A glutamine on one helix of the target, a MerR-like DNA binding protein from Flavobacteriaceae, was the most distinctive residue of the site: polar side chains from the starting binder converged on it, right beside a hydrophobic patch. The binder was an 82-residue miniprotein. Every structure and binding outcome described here was computed, and none was measured.

Target sequence: MKSTEYITVTQLCTQYKVTSQWFHKLHDTGLIHITTVEEQPCVSLQAIHQVDKIMRLHQELHVNAEGIDIILNLLEKIDTLQLEMNSLKSRLNIYDTEQ

Starting binder: GAEEKAVRKYEAFVKATAARNERLVKEGSPAQKRFGKLALILLDDQVARNAEVTDPEELEQVMQRITLYDIVFGPILLGPNQ

Co-folded model of the target and the binder:
């Protein structure tokens, strides 16, 4: 798969059985990026895992776009804290071996 | 060798995590069902994003991240008396 491949909003609507209004709301909320390719609104296939996670939160847990935004921001903070924790552990190991 | 052992450990972790959360969704209280659904969504996302990873250190990071999600969201959704 090439890094610039796209899927249209129309195809996403068919796959997830929602209207295009939903995906445009996700775009307006900042959750996805919709770009125009050959005069059609599209989303990059590189974002497909993110789209799937958003759709499952919406359809399985009935979370609205604003709630999904909060959840995804919290997940990003958890990921950042993990990286900081691993960096701290590595720096402490350096101090231990230098003693 | 070390990559094969790490992959087997990871696969066992994913299977056990999925089974636990599936049980919460099927048999749990309303709060346990919500937590189980969230945990499965997050697990499936991590598994998909890391499908080709065989490096032991990277696999440990993935398992750690999944565990951190449980640690953060479990008390919030299930309450401090869980």
């Amino acid at each position: 798969m090439k890094s610039t491949e796209y899927i249209t909003v129309t195809q996403l609507c068919t796959q997830y059985k929602v209207t295009s209004q939903w995906f445009h709301k996700l775009h307006d909320t900042g959750l996805i990026h919709i770009t125009t390719v050959e005069e059609q609104p599209c989303v990059s296939l590189q974002a497909i895992h993110q789209v799937d996670k958003i759709m499952r939160l919406h359809q399985e847990l009935h979370v609205n776009a604003e709630g999904i935004d909060i959840i995804l921001n919290l997940l990003e903070k958890i990921d950042t804290l993990q990286l900081e924790m691993n960096s701290l552990k590595s720096r402490l190991n350096i101090y231990d071996t230098e003693q | 060798g070390a990559e094969e052992k790490a992959v087997r450990k990871y696969e066992a972790f994913v299977k056990a995590t999925a089974a636990r959360n599936e049980r919460l969704v099927k048999e749990g209280s309303p709060a346990q069902k919500r937590f189980g659904k969230l945990a499965l969504i997050l697990l499936d996302d991590q598994v998909a994003r890391n499908a080709e990873v065989t490096d032991p250190e990277e696999l440990e990071q993935v398992m750690q991240r999944i565990t951190l999600y449980d640690i953060v969201f479990g008390p919030i959704l299930l309450g401090p008396n869980q």

That glutamine was target Q82. Binder helix 3 covered it and the nearby L75, I78 and D79, while helix 2 ran along the target from H49 to L61. Each variant was made from the current lead, initially the starting design.

Variant 1 was L42F/D44N/D45S/R65V. Binder L42 had rested on target L75, while D44, D45 and R65 had formed salt bridges with target R56, K53 and D79, respectively. Predicted engagement was greatly reduced relative to the current lead. No reliable pose emerged. Losing the charge pairs was a plausible cause, though no edit was isolated.

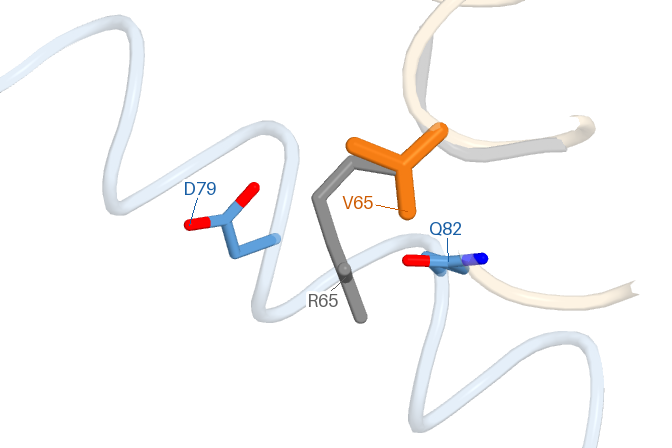
R65V near target D79 and Q82, with the variant laid onto the earlier pose, the old side chain gray, the new one orange and target residues blue. The close-ups each come from a single predicted structure, whose polar contacts are dashed; the text follows the consensus of the predictions, so the two can differ.

Variant 2 was A48E/R49E/Q61K/Y69I. Binder A48 had grazed target H49, R49 had met H49 and Q50, Q61 had hydrogen-bonded to Q82 and N86, and Y69 had touched L75 and I78 while bonding to D79. The computed verdict was a loss. Neither glutamate held a contact, K61 kept only a backbone bond, and I69 retained packing alone, so lost hydrogen bonds may have been responsible.

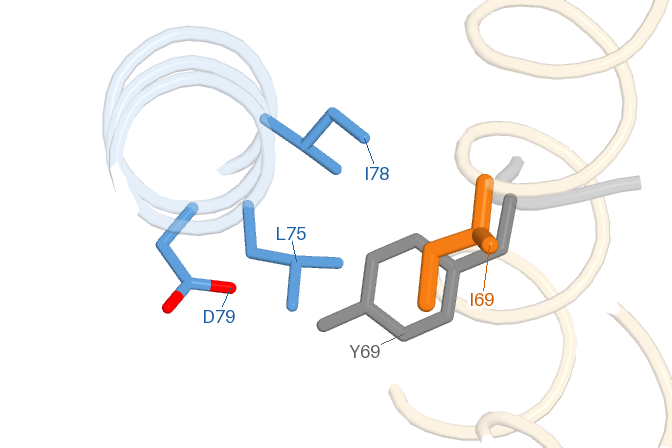
Y69I beside target L75, I78 and D79.

Variant 3, E22N/R49E/Q64E/Y69I, repeated two of those edits. Binder E22 had lacked a steady partner, whereas Q64 had bonded to target Q82 and leaned on M85. I'd call it neutral for predicted binding, and the current lead stayed. E64 gained a salt bridge to target K89, perhaps offsetting the bonds lost at binder positions 49 and 69.

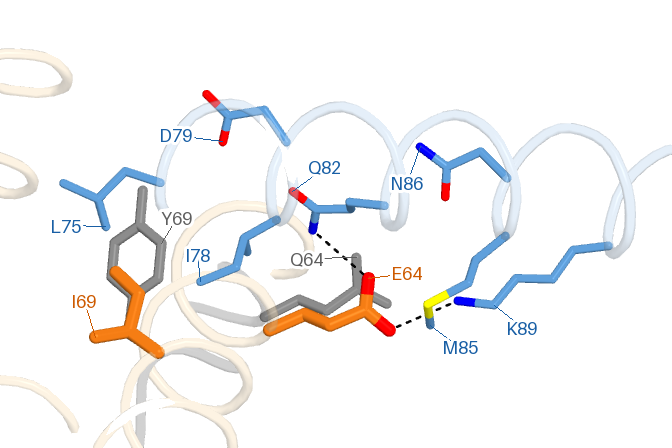
Q64E/Y69I along the target from L75 to K89.

Variant 4 was L38A/Q64V/Y69R. Binder L38, in helix 2, had touched target L61, while Q64 and Y69 had bonded to Q82 and D79. The prediction was a large regression, with no trustworthy placement. Shrinking a hydrophobic contact and bringing charge beside target L75 and I78 could both have hurt.

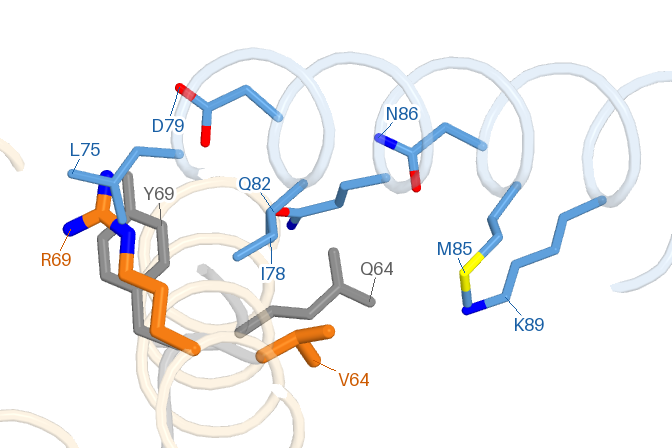
Y69R/Q64V with target residues including L75, I78, D79 and Q82.

Variant 5, D45Q/R49T/Q64L/Y69F, replaced the binder's polar partners for target K53, Q50, Q82 and D79. Modelling flagged an affinity loss. Q45 traded a salt bridge for a hydrogen bond, T49 lost contact, and L64 and F69 packed without bonding. Packing apparently could not replace the polar interactions.

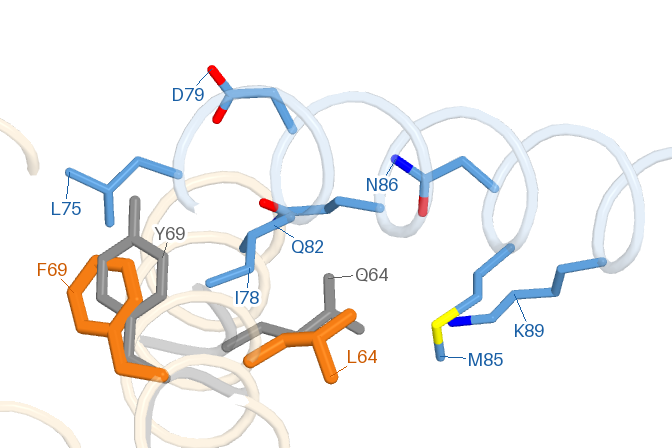
Q64L/Y69F with target residues including L75, D79, Q82 and M85.

Variant 6 was Q61T/Q64Y/L68I/V72W, all in helix 3. Both binder glutamines had bonded to target Q82, and L68 and V72 had lain against I78. Computed engagement was reduced. The pose was uncertain, leaving crowding by the aromatic rings as only a guess.

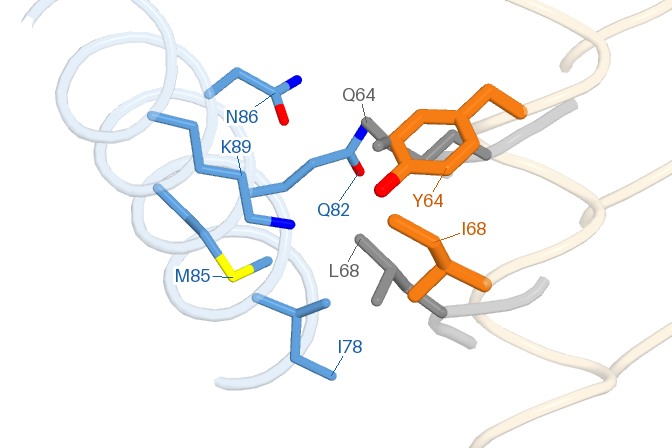
Q64Y/L68I near target I78, Q82, M85, N86 and K89.

Variant 7 was L40W/R49W/Q61L/Y69K. Binder L40 had brushed target R56, and the other three had bonded to Q50, Q82 and D79. The predicted verdict was a loss. No dependable complex emerged, possibly because polar partners and the tyrosine ring disappeared together.

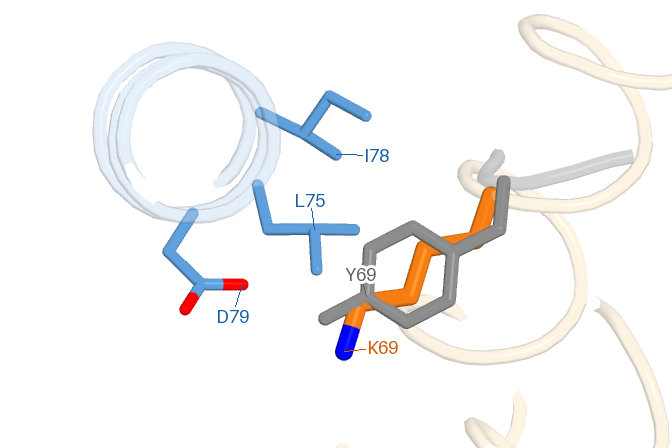
Y69K beside target L75, I78 and D79.

Variant 8, E58A, changed a helix 3 residue with no stable target contact. I'd call it neutral for modelled binding, and it was not kept. Alanine made no contact either, which probably explained the indifference.

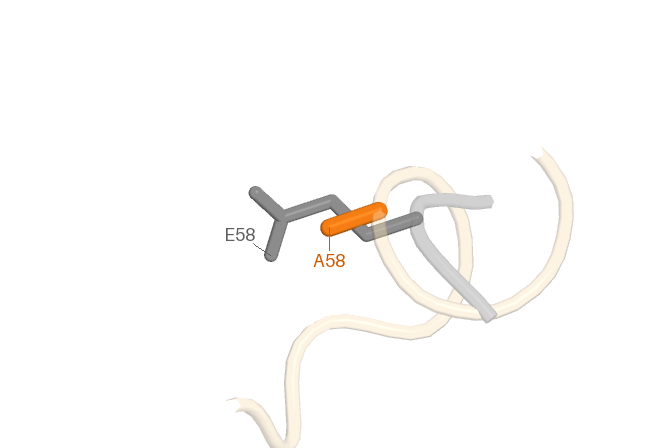
E58A, with no target residue close enough to draw.

Variant 9 was L38F, where the binder's leucine had touched only target L61. It was a predicted improvement and became the current lead. F38 reached target L57 and I71 as well, suggesting that the larger ring filled this hydrophobic patch more fully.

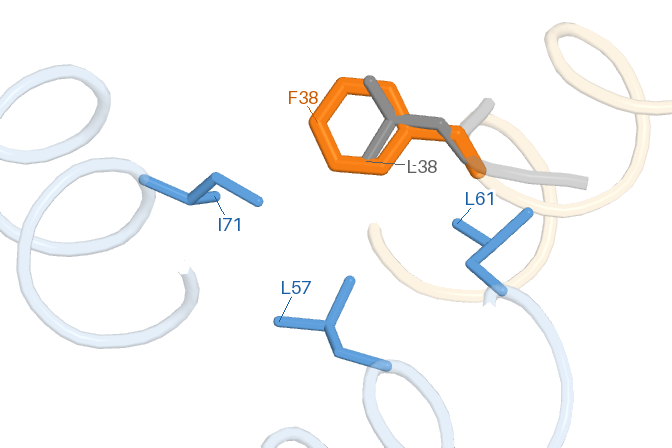
L38F among target L57, L61 and I71.

Variant 10 was R65H. The binder's arginine had paired with target D79 and hydrogen-bonded to Q82. The calculation flagged a large affinity loss. Histidine merely touched both, and bonds from binder Q61 to target Q82 and from Q64 to N86 also vanished. Shorter and mostly uncharged, it probably could not stand in for arginine.

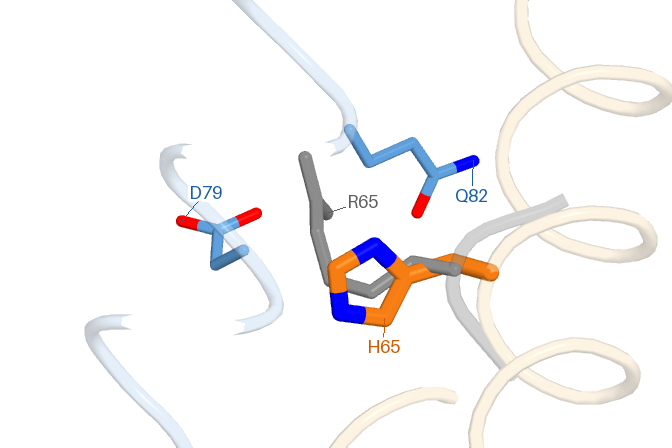
R65H beside target D79 and Q82.

Variant 11 was E27D/P30E/R34A/E58A. Of these binder residues, only R34 had reached the target, skimming L61. Predicted engagement improved, and all four edits joined F38 in the current lead. The contacts were essentially unchanged and did not explain the gain.

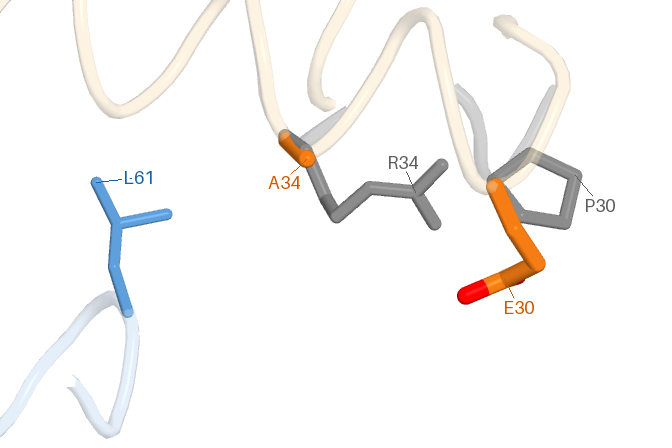
R34A/P30E with target L61.

Variant 12 was A34R/F38L/A51P. Binder A34 had grazed target L61, F38 had covered L57, L61 and I71, and A51 had sat in a loop without a partner. The computed verdict was a large loss. R34 and L38 both rested on target L61, while binder I41 lost it. The missing ring likely contributed, and proline may have strained the loop.

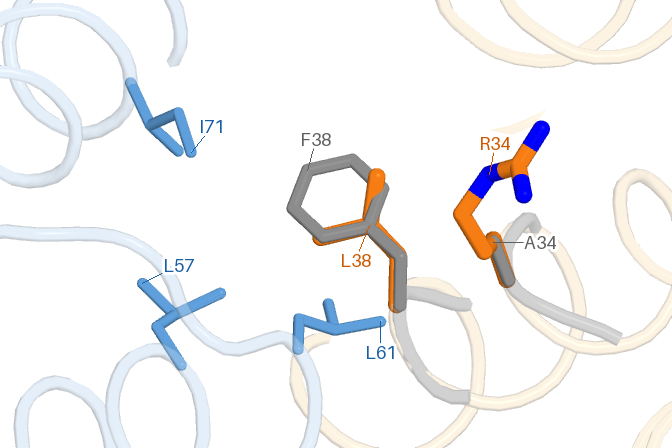
F38L/A34R near target L57, L61 and I71.

Variant 13 was F38L alone, replacing the ring that had spanned target L57, L61 and I71. I'd call it a setback for predicted binding. Leucine reached only L61, and although binder L68 picked up target I78, the result supported a benefit from the ring's wider reach.

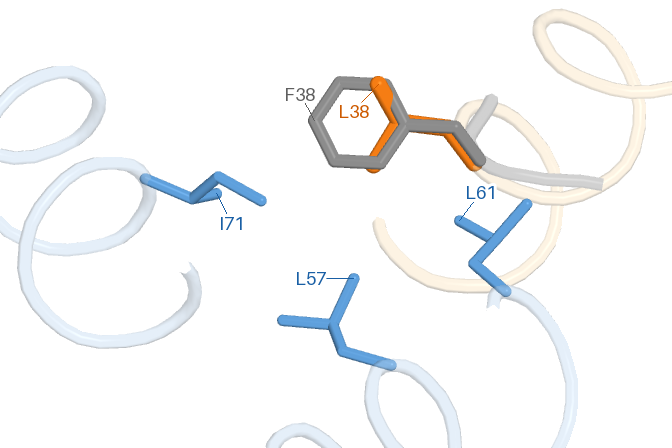
F38L among target L57, L61 and I71.

Variant 14 was F38I/I41V/V72R/F73N. Near binder F38, I41 had nestled among target K53, R56, L57, E60 and L61; V72 had touched I78, and F73 both L75 and I78. The model returned a large regression. The binder could not be placed reliably, plausibly because hydrophobic packing was eroded on both helices.

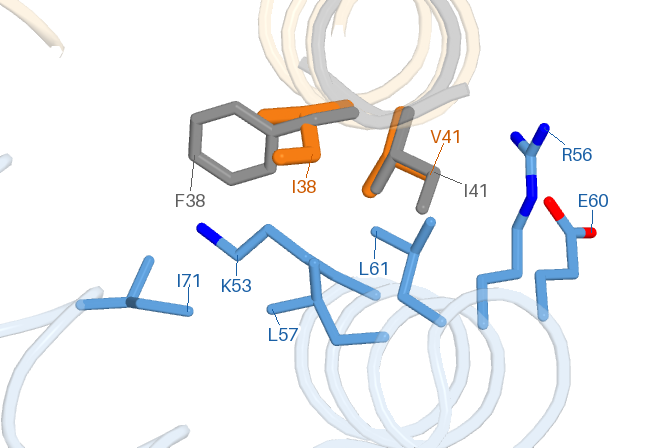
I41V/F38I with target K53, R56, L57, E60, L61 and I71.

Variant 15 was A34I/I41L/Q64T. Binder A34 had skimmed target L61, I41 had sat between K53 and L61, and Q64 had bonded to Q82 and N86. A large affinity loss was flagged in the prediction. No convincing pose remained; the altered branching at 41 or the shorter reach at 64 might have mattered.

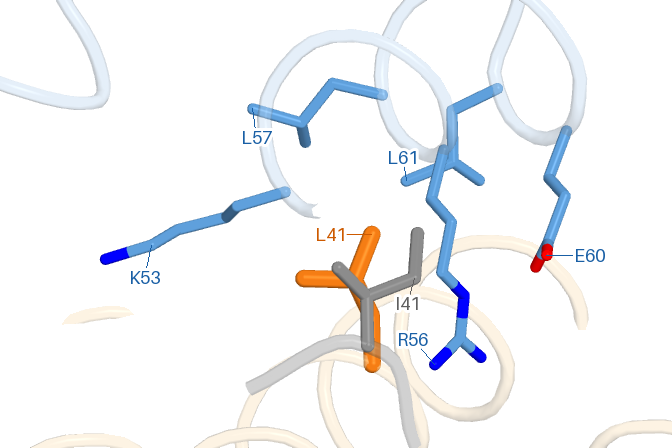
I41L among target K53, R56, L57, E60 and L61.

Variant 16 was A31K/A34Q/Q64E. Binder A31 had lacked a partner, A34 had brushed target L61, and Q64 had met Q82, M85 and N86. Modelled engagement was reduced. E64 kept the hydrogen bonds and again paired with target K89, but left M85, and binder I41 lost L61. The added salt bridge apparently did not guarantee a gain.

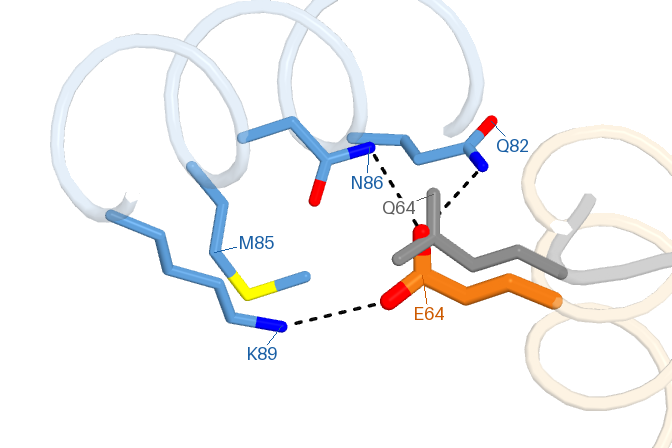
Q64E near target Q82, M85, N86 and K89.

Variant 17 was Y10F/F38L/P75A. Binder Y10, in helix 1, and P75, in helix 3, had made no lasting target contact, while F38 had covered L57, L61 and I71. The predicted verdict was a gain, making this the current lead. L38 again touched only target L61, but binder Q61 gained bonds to Q82 and N86, and F73 reached L74. Binder I41 lost target K53, and Q64 lost N86. Since F38L alone had hurt, the other two edits presumably outweighed it, perhaps because removing proline settled helix 3.

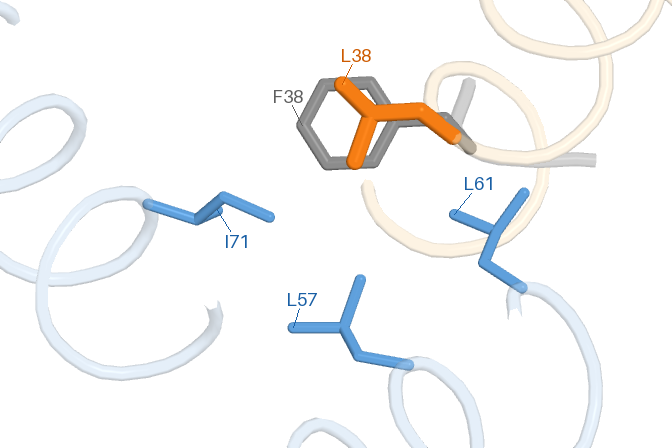
F38L beside target L57, L61 and I71.

Variant 17 was the overall best, with a confident modelled interface and far better predicted binding than the start. It carried Y10F/E27D/P30E/R34A/E58A/P75A, with position 38 back at leucine.

Final binder: GAEEKAVRKFEAFVKATAARNERLVKDGSEAQKAFGKLALILLDDQVARNAEVTDPEALEQVMQRITLYDIVFGAILLGPNQ

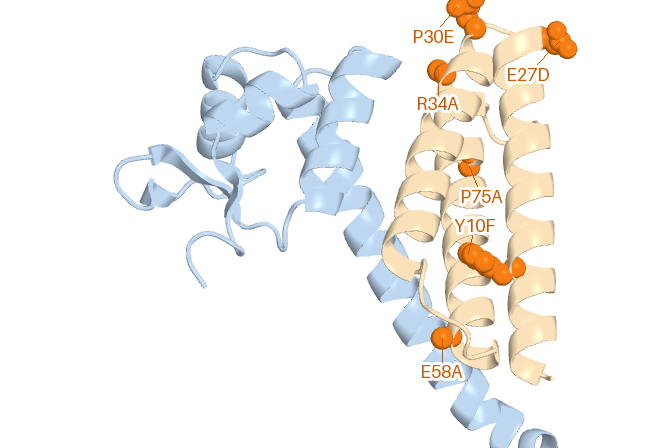
The final complex, with the target pale blue, the binder pale orange and side chains that differ from the start as orange spheres.

The predictions favored hydrophobic packing bordered by matched polar groups. On binder helix 2, that meant I41 against target L57 and L61, L42 against L75, and acids at 44 and 45 facing R56 and K53. Position 38 suited a hydrophobic residue, with phenylalanine beating leucine in direct comparisons, though it was never tried alongside Y10F/P75A. On helix 3, the clearest preference was for R65, a long, positive side chain reaching target D79 and Q82. Around it, the best designs kept hydrogen-bonding residues at 61 and 64, tyrosine at 69, and nonpolar L68, V72 and F73 near target I78, although the evidence for most positions came from combined edits.

The models disfavored removing the salt bridges, stripping hydrogen bonds around target Q82, and placing charge against L75 and I78. Every edit that survived lay at the rim of the interface or outside it, so the predictions favored preserving the central contacts while adjusting the scaffold around them.